Client: The target is the low molecular weight protein-tyrosine-phosphatase YwlE from Tissierellales, an enzyme family that removes phosphate from tyrosine. Its sequence is: MLKNILFVCTGNTCRSPMADGLFENMIENNKDNYSNISHTSAGIYVFGGERPTDEAIKVMAEEGIDISQYRSKGLTEKMVEDADVVFVMTKNHKNYMRNSYPSASEKIFTLKEYAYGKEDDIIDPFGEGMEVYRKVKEDIKDALEEILQKMRG
The binder is a 65-residue minibinder, and the starting sequence is: GIEELVERMEELVEWAEEYGDKDARKFLRMLRLQLRKQAKKGDEATVERIVEIAERYLRGELPYN
Where do the two meet?

Consultant: On the target, the modelled site is mostly loops: Thr10 to Thr13, Tyr45 to Glu50, and Asp124 to Glu128, with Asn92 and Tyr96 on a nearby helix. The binder covers it with helix 2, helix 3 and its C-terminal tail. Both the structures and the binding outcomes here are computed from models of the complex, not measured.

Client: Take T46H first. Does it leave binding intact?

Consultant: No, it is predicted to impair binding severely, so the starting design remains the best design so far. Thr46, on helix 3, packs against the target's Phe47. With His46 the model finds no dependable placement for the binder. A likely reason is size: histidine is bulkier than threonine.

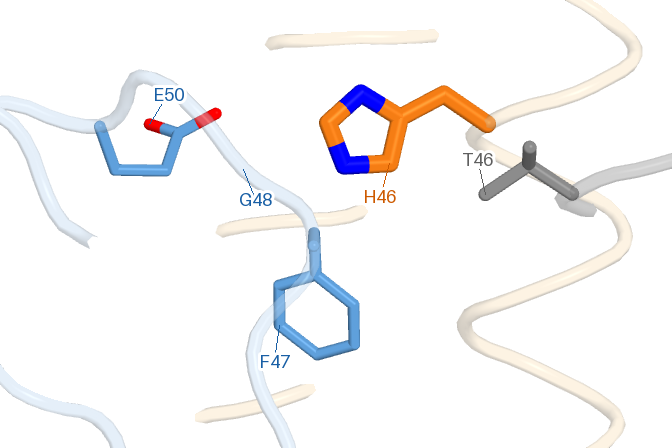
T46H on the binder, with the old side chain in gray, the new one in orange and the target's Phe47, Gly48 and Glu50 in blue. The close-ups each come from a single predicted structure, whose polar contacts are dashed; a bond that most other predictions lack is treated as absent in the text.

Client: Next, D23E and R49K together. Is binding better after them, or not?

Consultant: Not better; the prediction is about the same, and neither change is kept. Asp23, on helix 2, has no steady target contact, while Glu23 sits near the target's Asp124, a like charge. On helix 3, Lys49 packs on the target's Phe47 just as Arg49 does, perhaps because both side chains are long and positively charged. The binder's Gln34 also gains side-chain hydrogen bonds to the backbone of Tyr45 and Phe47, without a predicted benefit overall.

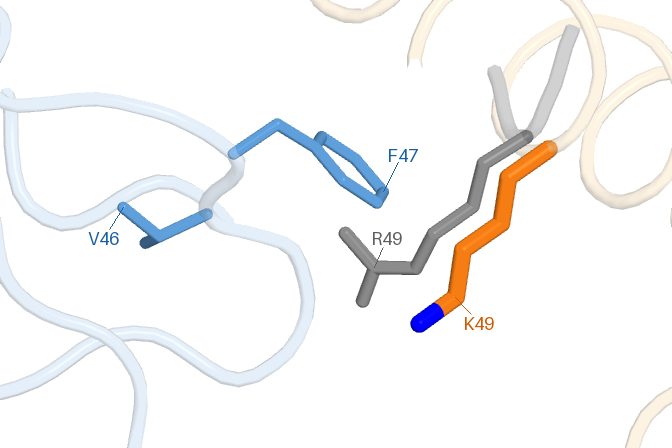
R49K beside the target's Val46 and Phe47.

Client: Suppose K26V and L31I were present. Would this binder become a poorer binder of the target?

Consultant: Yes, a poorer one by prediction, so both are dropped. On helix 2, Lys26 forms a salt bridge with the target's Glu128 and a hydrogen bond to the backbone of Asp124, and Leu31 packs on Phe47. The altered binder has no reliable modelled position. Valine cannot replace lysine's charge, which may matter here, but the pair doesn't show which change does the harm.

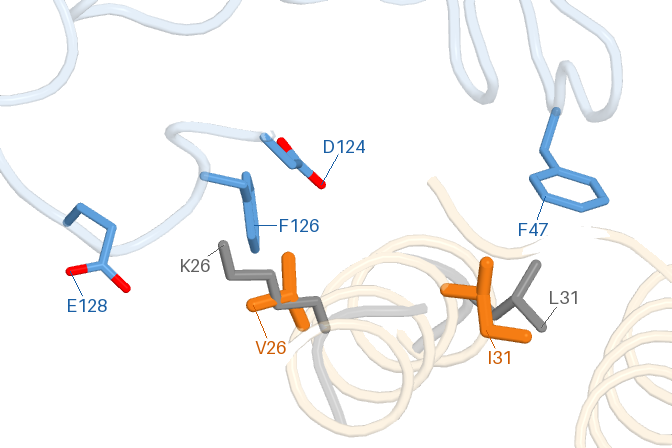
K26V and L31I near the target's Phe47, Asp124, Phe126 and Glu128.

Client: Does F27H leave binding intact?

Consultant: No, the model expects a severe loss, and Phe27 stays. This helix 2 residue packs on the target's Thr10 and Tyr45. His27 leaves the complex without a trustworthy pose. Histidine is smaller and more polar than phenylalanine, so it probably fills this greasy contact less well.

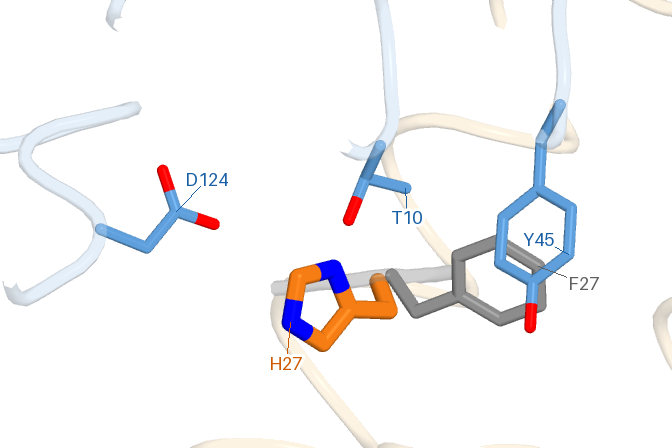
F27H facing the target's Thr10, Tyr45 and Asp124.

Client: Is binding better after K37T, or not?

Consultant: Better, yes, by prediction, and K37T becomes the best design so far. Lys37, on helix 2, packs on the target's Glu50 and makes a salt bridge with it; Thr37 makes a hydrogen bond to Glu50 instead. Gln34 gains side-chain hydrogen bonds to the backbone of Tyr45 and Phe47, while Leu31 loses most of its contact with Phe47. The shorter threonine may suit this spot, but the contacts alone don't settle why it wins: the same Gln34 bonds appear with D23E and R49K, where nothing improves.

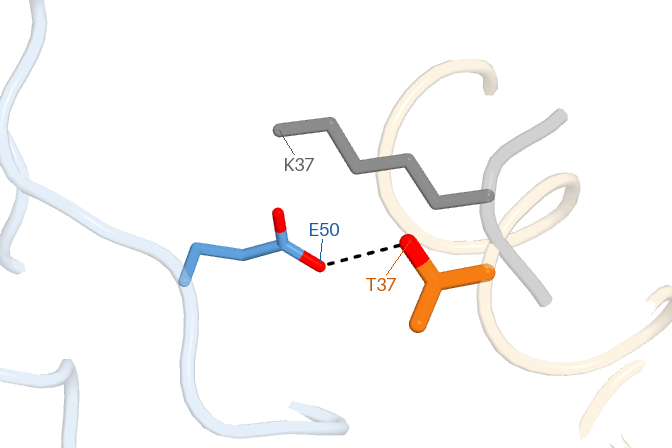
K37T beside the target's Glu50.

Client: Suppose Q34P were present. Would that make a poorer binder of the target?

Consultant: Yes, a poorer one is predicted, so Gln34 stays. From helix 2, its side chain hydrogen-bonds to the backbone of the target's Tyr45 and Phe47 and packs on Phe47 and Glu50. Pro34 keeps only the Phe47 packing, although the binder's Met30 newly reaches Thr10. Proline's side chain cannot form those hydrogen bonds, which plausibly explains the drop.

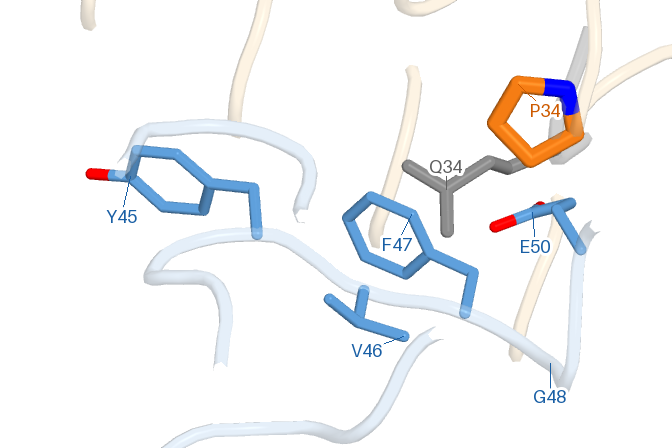
Q34P near the target's Tyr45, Val46, Phe47, Gly48 and Glu50.

Client: Does M30W leave binding intact?

Consultant: Yes, essentially untouched in the prediction, and the best design so far keeps Met30. That helix 2 residue packs on the target's Phe126; the larger Trp30 also reaches Gly11, Tyr45 and Phe47. Against that, Gln34 loses its hydrogen bonds to the Tyr45 and Phe47 backbone, and Thr37 loses its own to Glu50. The gains and losses may roughly cancel.

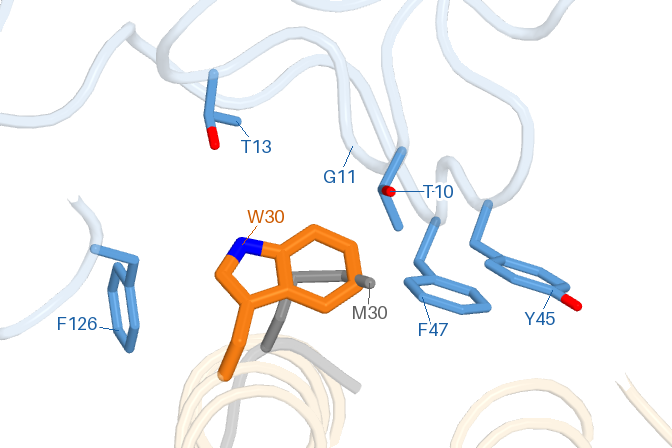
M30W among the target's Thr10, Gly11, Thr13, Tyr45, Phe47 and Phe126.

Client: Is binding better after L31E, or not?

Consultant: Not. It's predicted to be much worse, and Leu31 stays. In the best design so far, this helix 2 residue makes only slight contact with the target's Phe47, yet Glu31 leaves no dependable pose. Putting a negative charge beside a nonpolar aromatic ring is the probable problem.

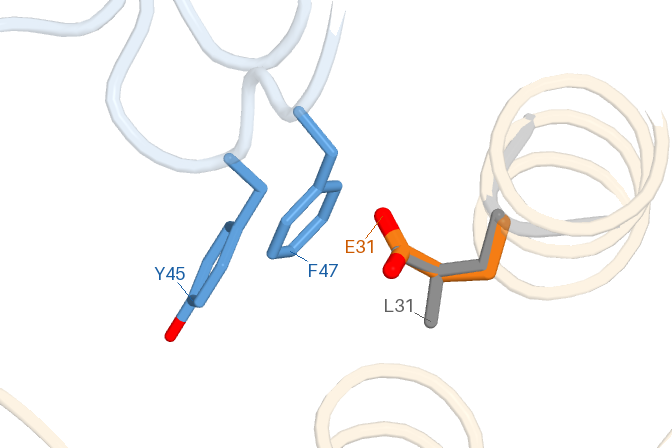
L31E laid onto the earlier design's pose, near the target's Tyr45 and Phe47.

Client: Suppose M30L and Y64W were present. Would the binder become a poorer one?

Consultant: No, about as good as before by prediction, so neither is adopted. Leu30 packs on the target's Thr10 and Gly11 rather than Phe126. In the C-terminal tail, Tyr64 packs on Asn92 and Tyr96, whereas Trp64 turns to Thr10, Ile44, Tyr45 and His93. Contacts move around, perhaps without a net gain, and the separate effects stay unknown.

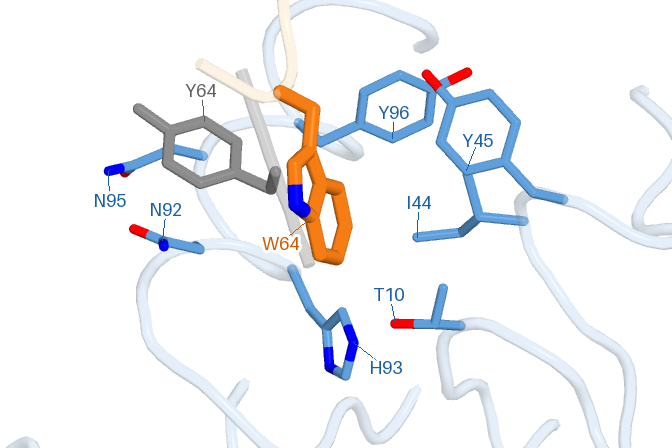
Y64W near the target's Thr10, Ile44, Tyr45, Asn92, His93, Asn95 and Tyr96.

Client: Does Q34Y leave binding intact?

Consultant: No, it is predicted to impair binding badly, and Gln34 remains. Its side-chain hydrogen bonds to the backbone of the target's Tyr45 and Phe47 have no confirmed replacement, because the model cannot place the Tyr34 version with confidence. Tyrosine's bulk is a likely obstacle.

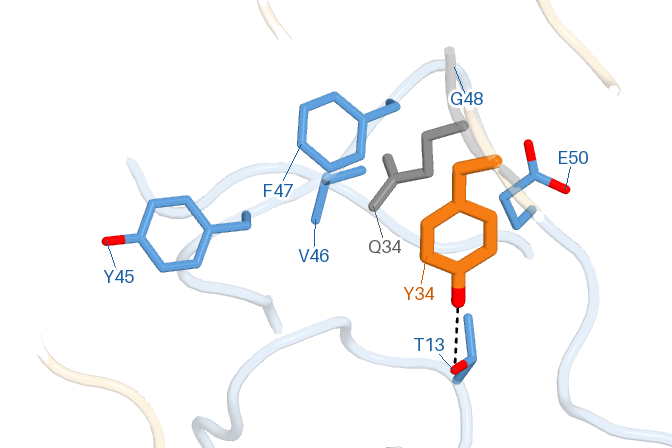
Q34Y near the target's Thr13, Tyr45, Val46, Phe47, Gly48 and Glu50.

Client: Is binding better after I50L and L62M, or not?

Consultant: Not. The prediction is much worse, and both are discarded. Ile50, on helix 3, packs on the target's Phe47, while Leu62, in the tail, only grazes Tyr45. No reliable pose emerges with the two changes. Leucine's different shape at position 50 may be at fault, but the pair cannot prove it.

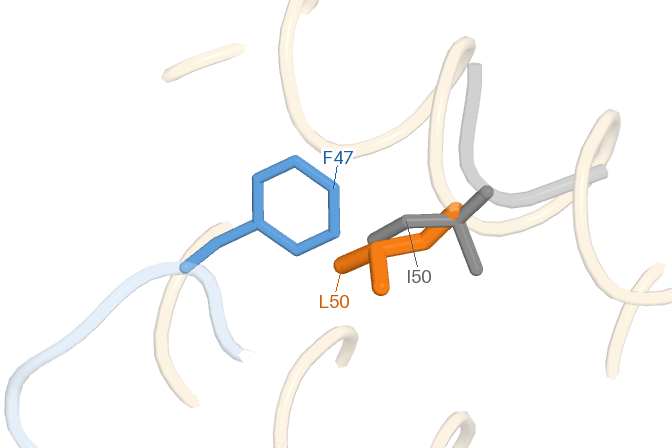
I50L beside the target's Phe47.

Client: Suppose K26E and L62M were present. Would this binder become a poorer binder of the target?

Consultant: Yes, a far poorer one is expected, so Lys26 and Leu62 stay. Lys26 bonds to the backbone of the target's Asp124, packs on Asp124, Phe126 and Glu128, and forms a salt bridge with Glu128. With the changes, the modelled complex is no longer well defined. Glu26 would bring negative charge towards two acidic residues, a plausible cause, though L62M is not tested by itself.

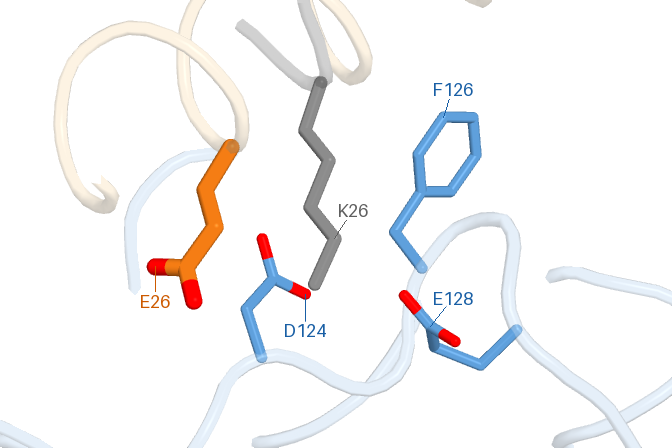
K26E near the target's Asp124, Phe126 and Glu128.

Client: Does P63K leave binding intact?

Consultant: Yes, essentially untouched by prediction, and Pro63 is retained. In the tail, Pro63 packs on the target's Tyr96; Lys63 has only a faint contact with Asn92. Meanwhile Thr37 packs on Glu50 and the binder's Tyr64 on the target's Tyr45, which may make up for the loss.

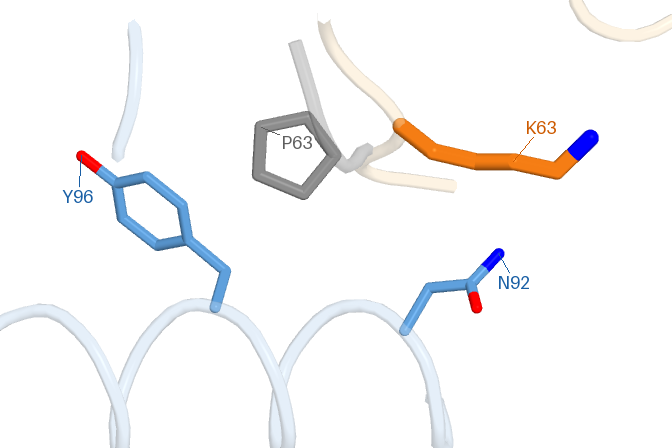
P63K near the target's Asn92 and Tyr96.

Client: Is binding better after Y64R, or not?

Consultant: Better, yes, in the prediction, and Arg64 joins Thr37 in the best design so far. Tyr64 packs on the target's Asn92 and Tyr96, while Arg64 hardly meets Asn92. The neighbouring Asn65 now packs on Thr10. That single gain doesn't clearly explain the improvement.

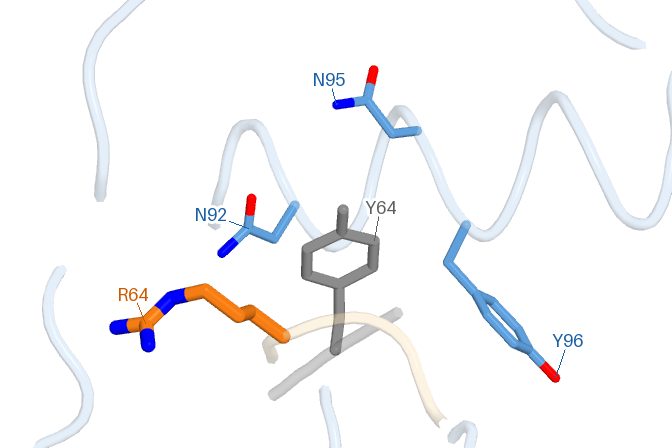
Y64R near the target's Asn92, Asn95 and Tyr96.

Client: Suppose M30W and Q34P were present together. Would the binder become a poorer one?

Consultant: No, a better one by prediction, and both are carried forward. Trp30 packs on the target's Gly11, Thr13, Tyr45, Phe47 and Phe126, and hydrogen-bonds to Thr13. Pro34 gives up Gln34's bonds to the Tyr45 and Phe47 backbone but still packs on Phe47 and Glu50. In the tail, Leu62 packs on Tyr45, and Asn65 hydrogen-bonds to Arg15 and Asp124. Trp30's large aromatic surface may offset what Pro34 gives up. Earlier, without Arg64, M30W alone is neutral and Q34P alone is harmful, so the gain belongs to the combination in this background.

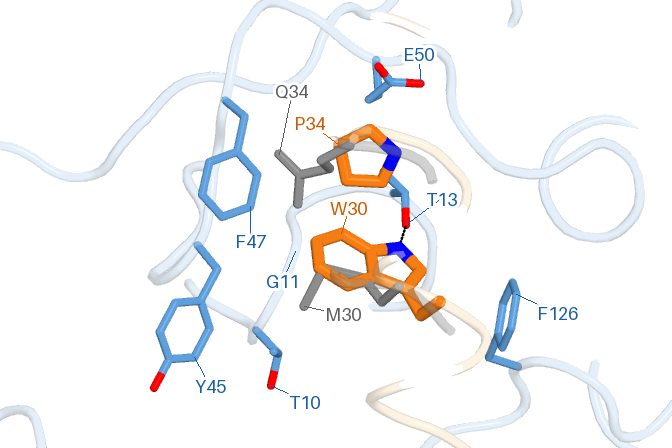
M30W and Q34P among the target's Thr10, Gly11, Thr13, Tyr45, Phe47, Glu50 and Phe126.

Client: Does I50V leave binding intact?

Consultant: Yes, the prediction is essentially untouched, and Ile50 stays. On helix 3, both Ile50 and Val50 pack on the target's Phe47. The two side chains are similarly nonpolar and branched, which probably explains the tolerance.

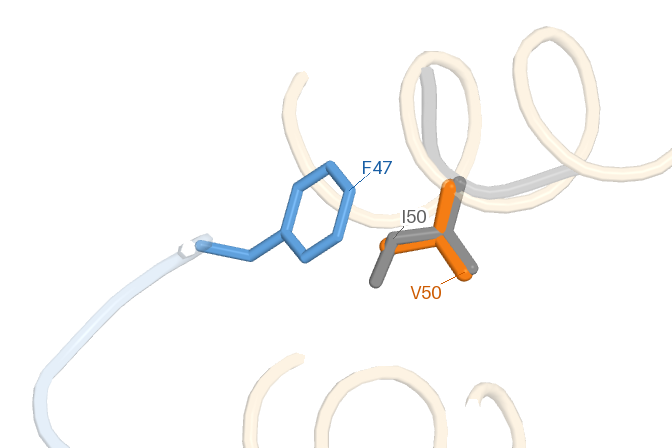
I50V beside the target's Phe47.

Client: Is binding better after K22E and I53V, or not?

Consultant: Better, yes, by prediction, and the pair enters the best design so far. On helix 2, Lys22 forms a salt bridge with the target's Glu128; Glu22 instead places a like charge near it, normally unfavorable. On helix 3, Val53 keeps Ile53's packing on Tyr45 and Phe47. Pro63 gains a hydrogen bond from its own backbone to Tyr45. The contacts don't reveal which change helps, or why losing the salt bridge is affordable.

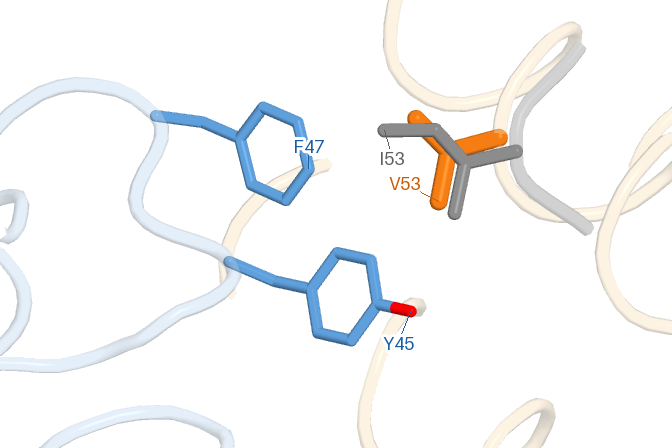
I53V beside the target's Tyr45 and Phe47.

Client: Suppose R49L were present. Would this binder become a poorer binder of the target?

Consultant: No, about as good as before in the prediction, so Arg49 stays. On helix 3, Leu49 packs on the target's Phe47 as Arg49 does. Contact with the ring seems to matter more here than charge.

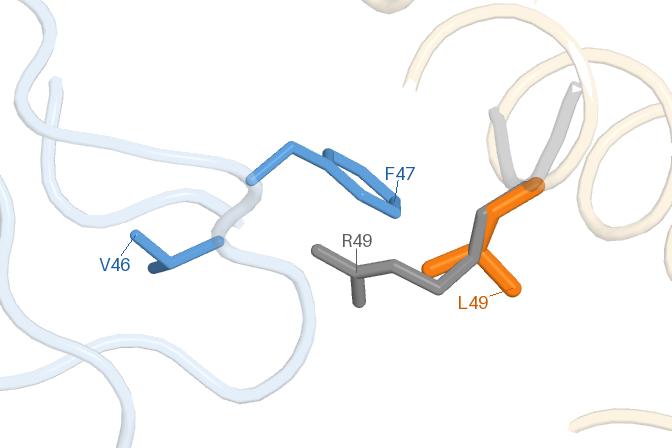
R49L beside the target's Val46 and Phe47.

Client: Which design is the overall best?

Consultant: The one carrying K22E, M30W, Q34P, K37T, I53V and Y64R, predicted to bind far better than the starting design. Its sequence is: GIEELVERMEELVEWAEEYGDEDARKFLRWLRLPLRTQAKKGDEATVERIVEVAERYLRGELPRN

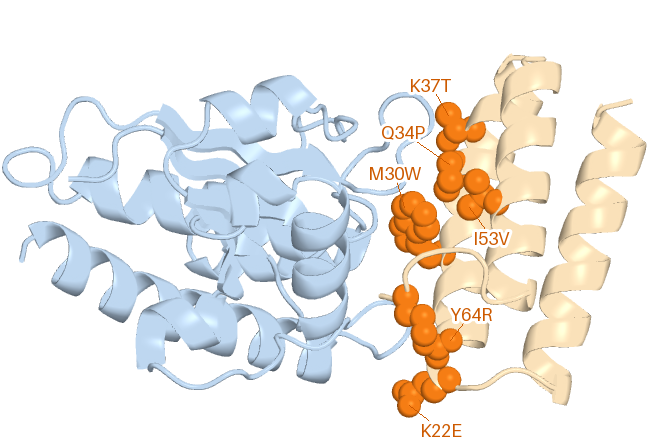
The whole complex, with the target in pale blue, the binder in pale orange and the side chains that differ from the start as orange spheres.

Client: So what does this target want from a binder?

Consultant: The predictions favor a nonpolar patch around the target's Phe47. Thr46, Leu31, Ile50 and Val53 supply it, and valine also serves at position 50. Histidine at 46 and glutamate at 31 are best avoided; leucine at 50 is suspect, but only from a paired change. Position 49 tolerates arginine or leucine, and probably lysine.

Phe27 suits Thr10 and Tyr45, where histidine fails. Beside it, Trp30 and Pro34 work as a pair; proline at 34 without Trp30 does poorly, and tyrosine there does worse. Thr37 is favored over lysine opposite Glu50.

Near Asp124 and Glu128, keeping Lys26 looks wise, though both of its replacements come with a second change. Position 22 warns against a simple charge rule, since Glu22 belongs to an improving pair. In the tail, arginine is favored over tyrosine at 64, position 63 accepts proline or lysine, and Asn65 offers polar contacts to Thr10, Arg15 and Asp124 but is never varied. Methionine at 62 appears only in failing pairs, so its own effect remains open.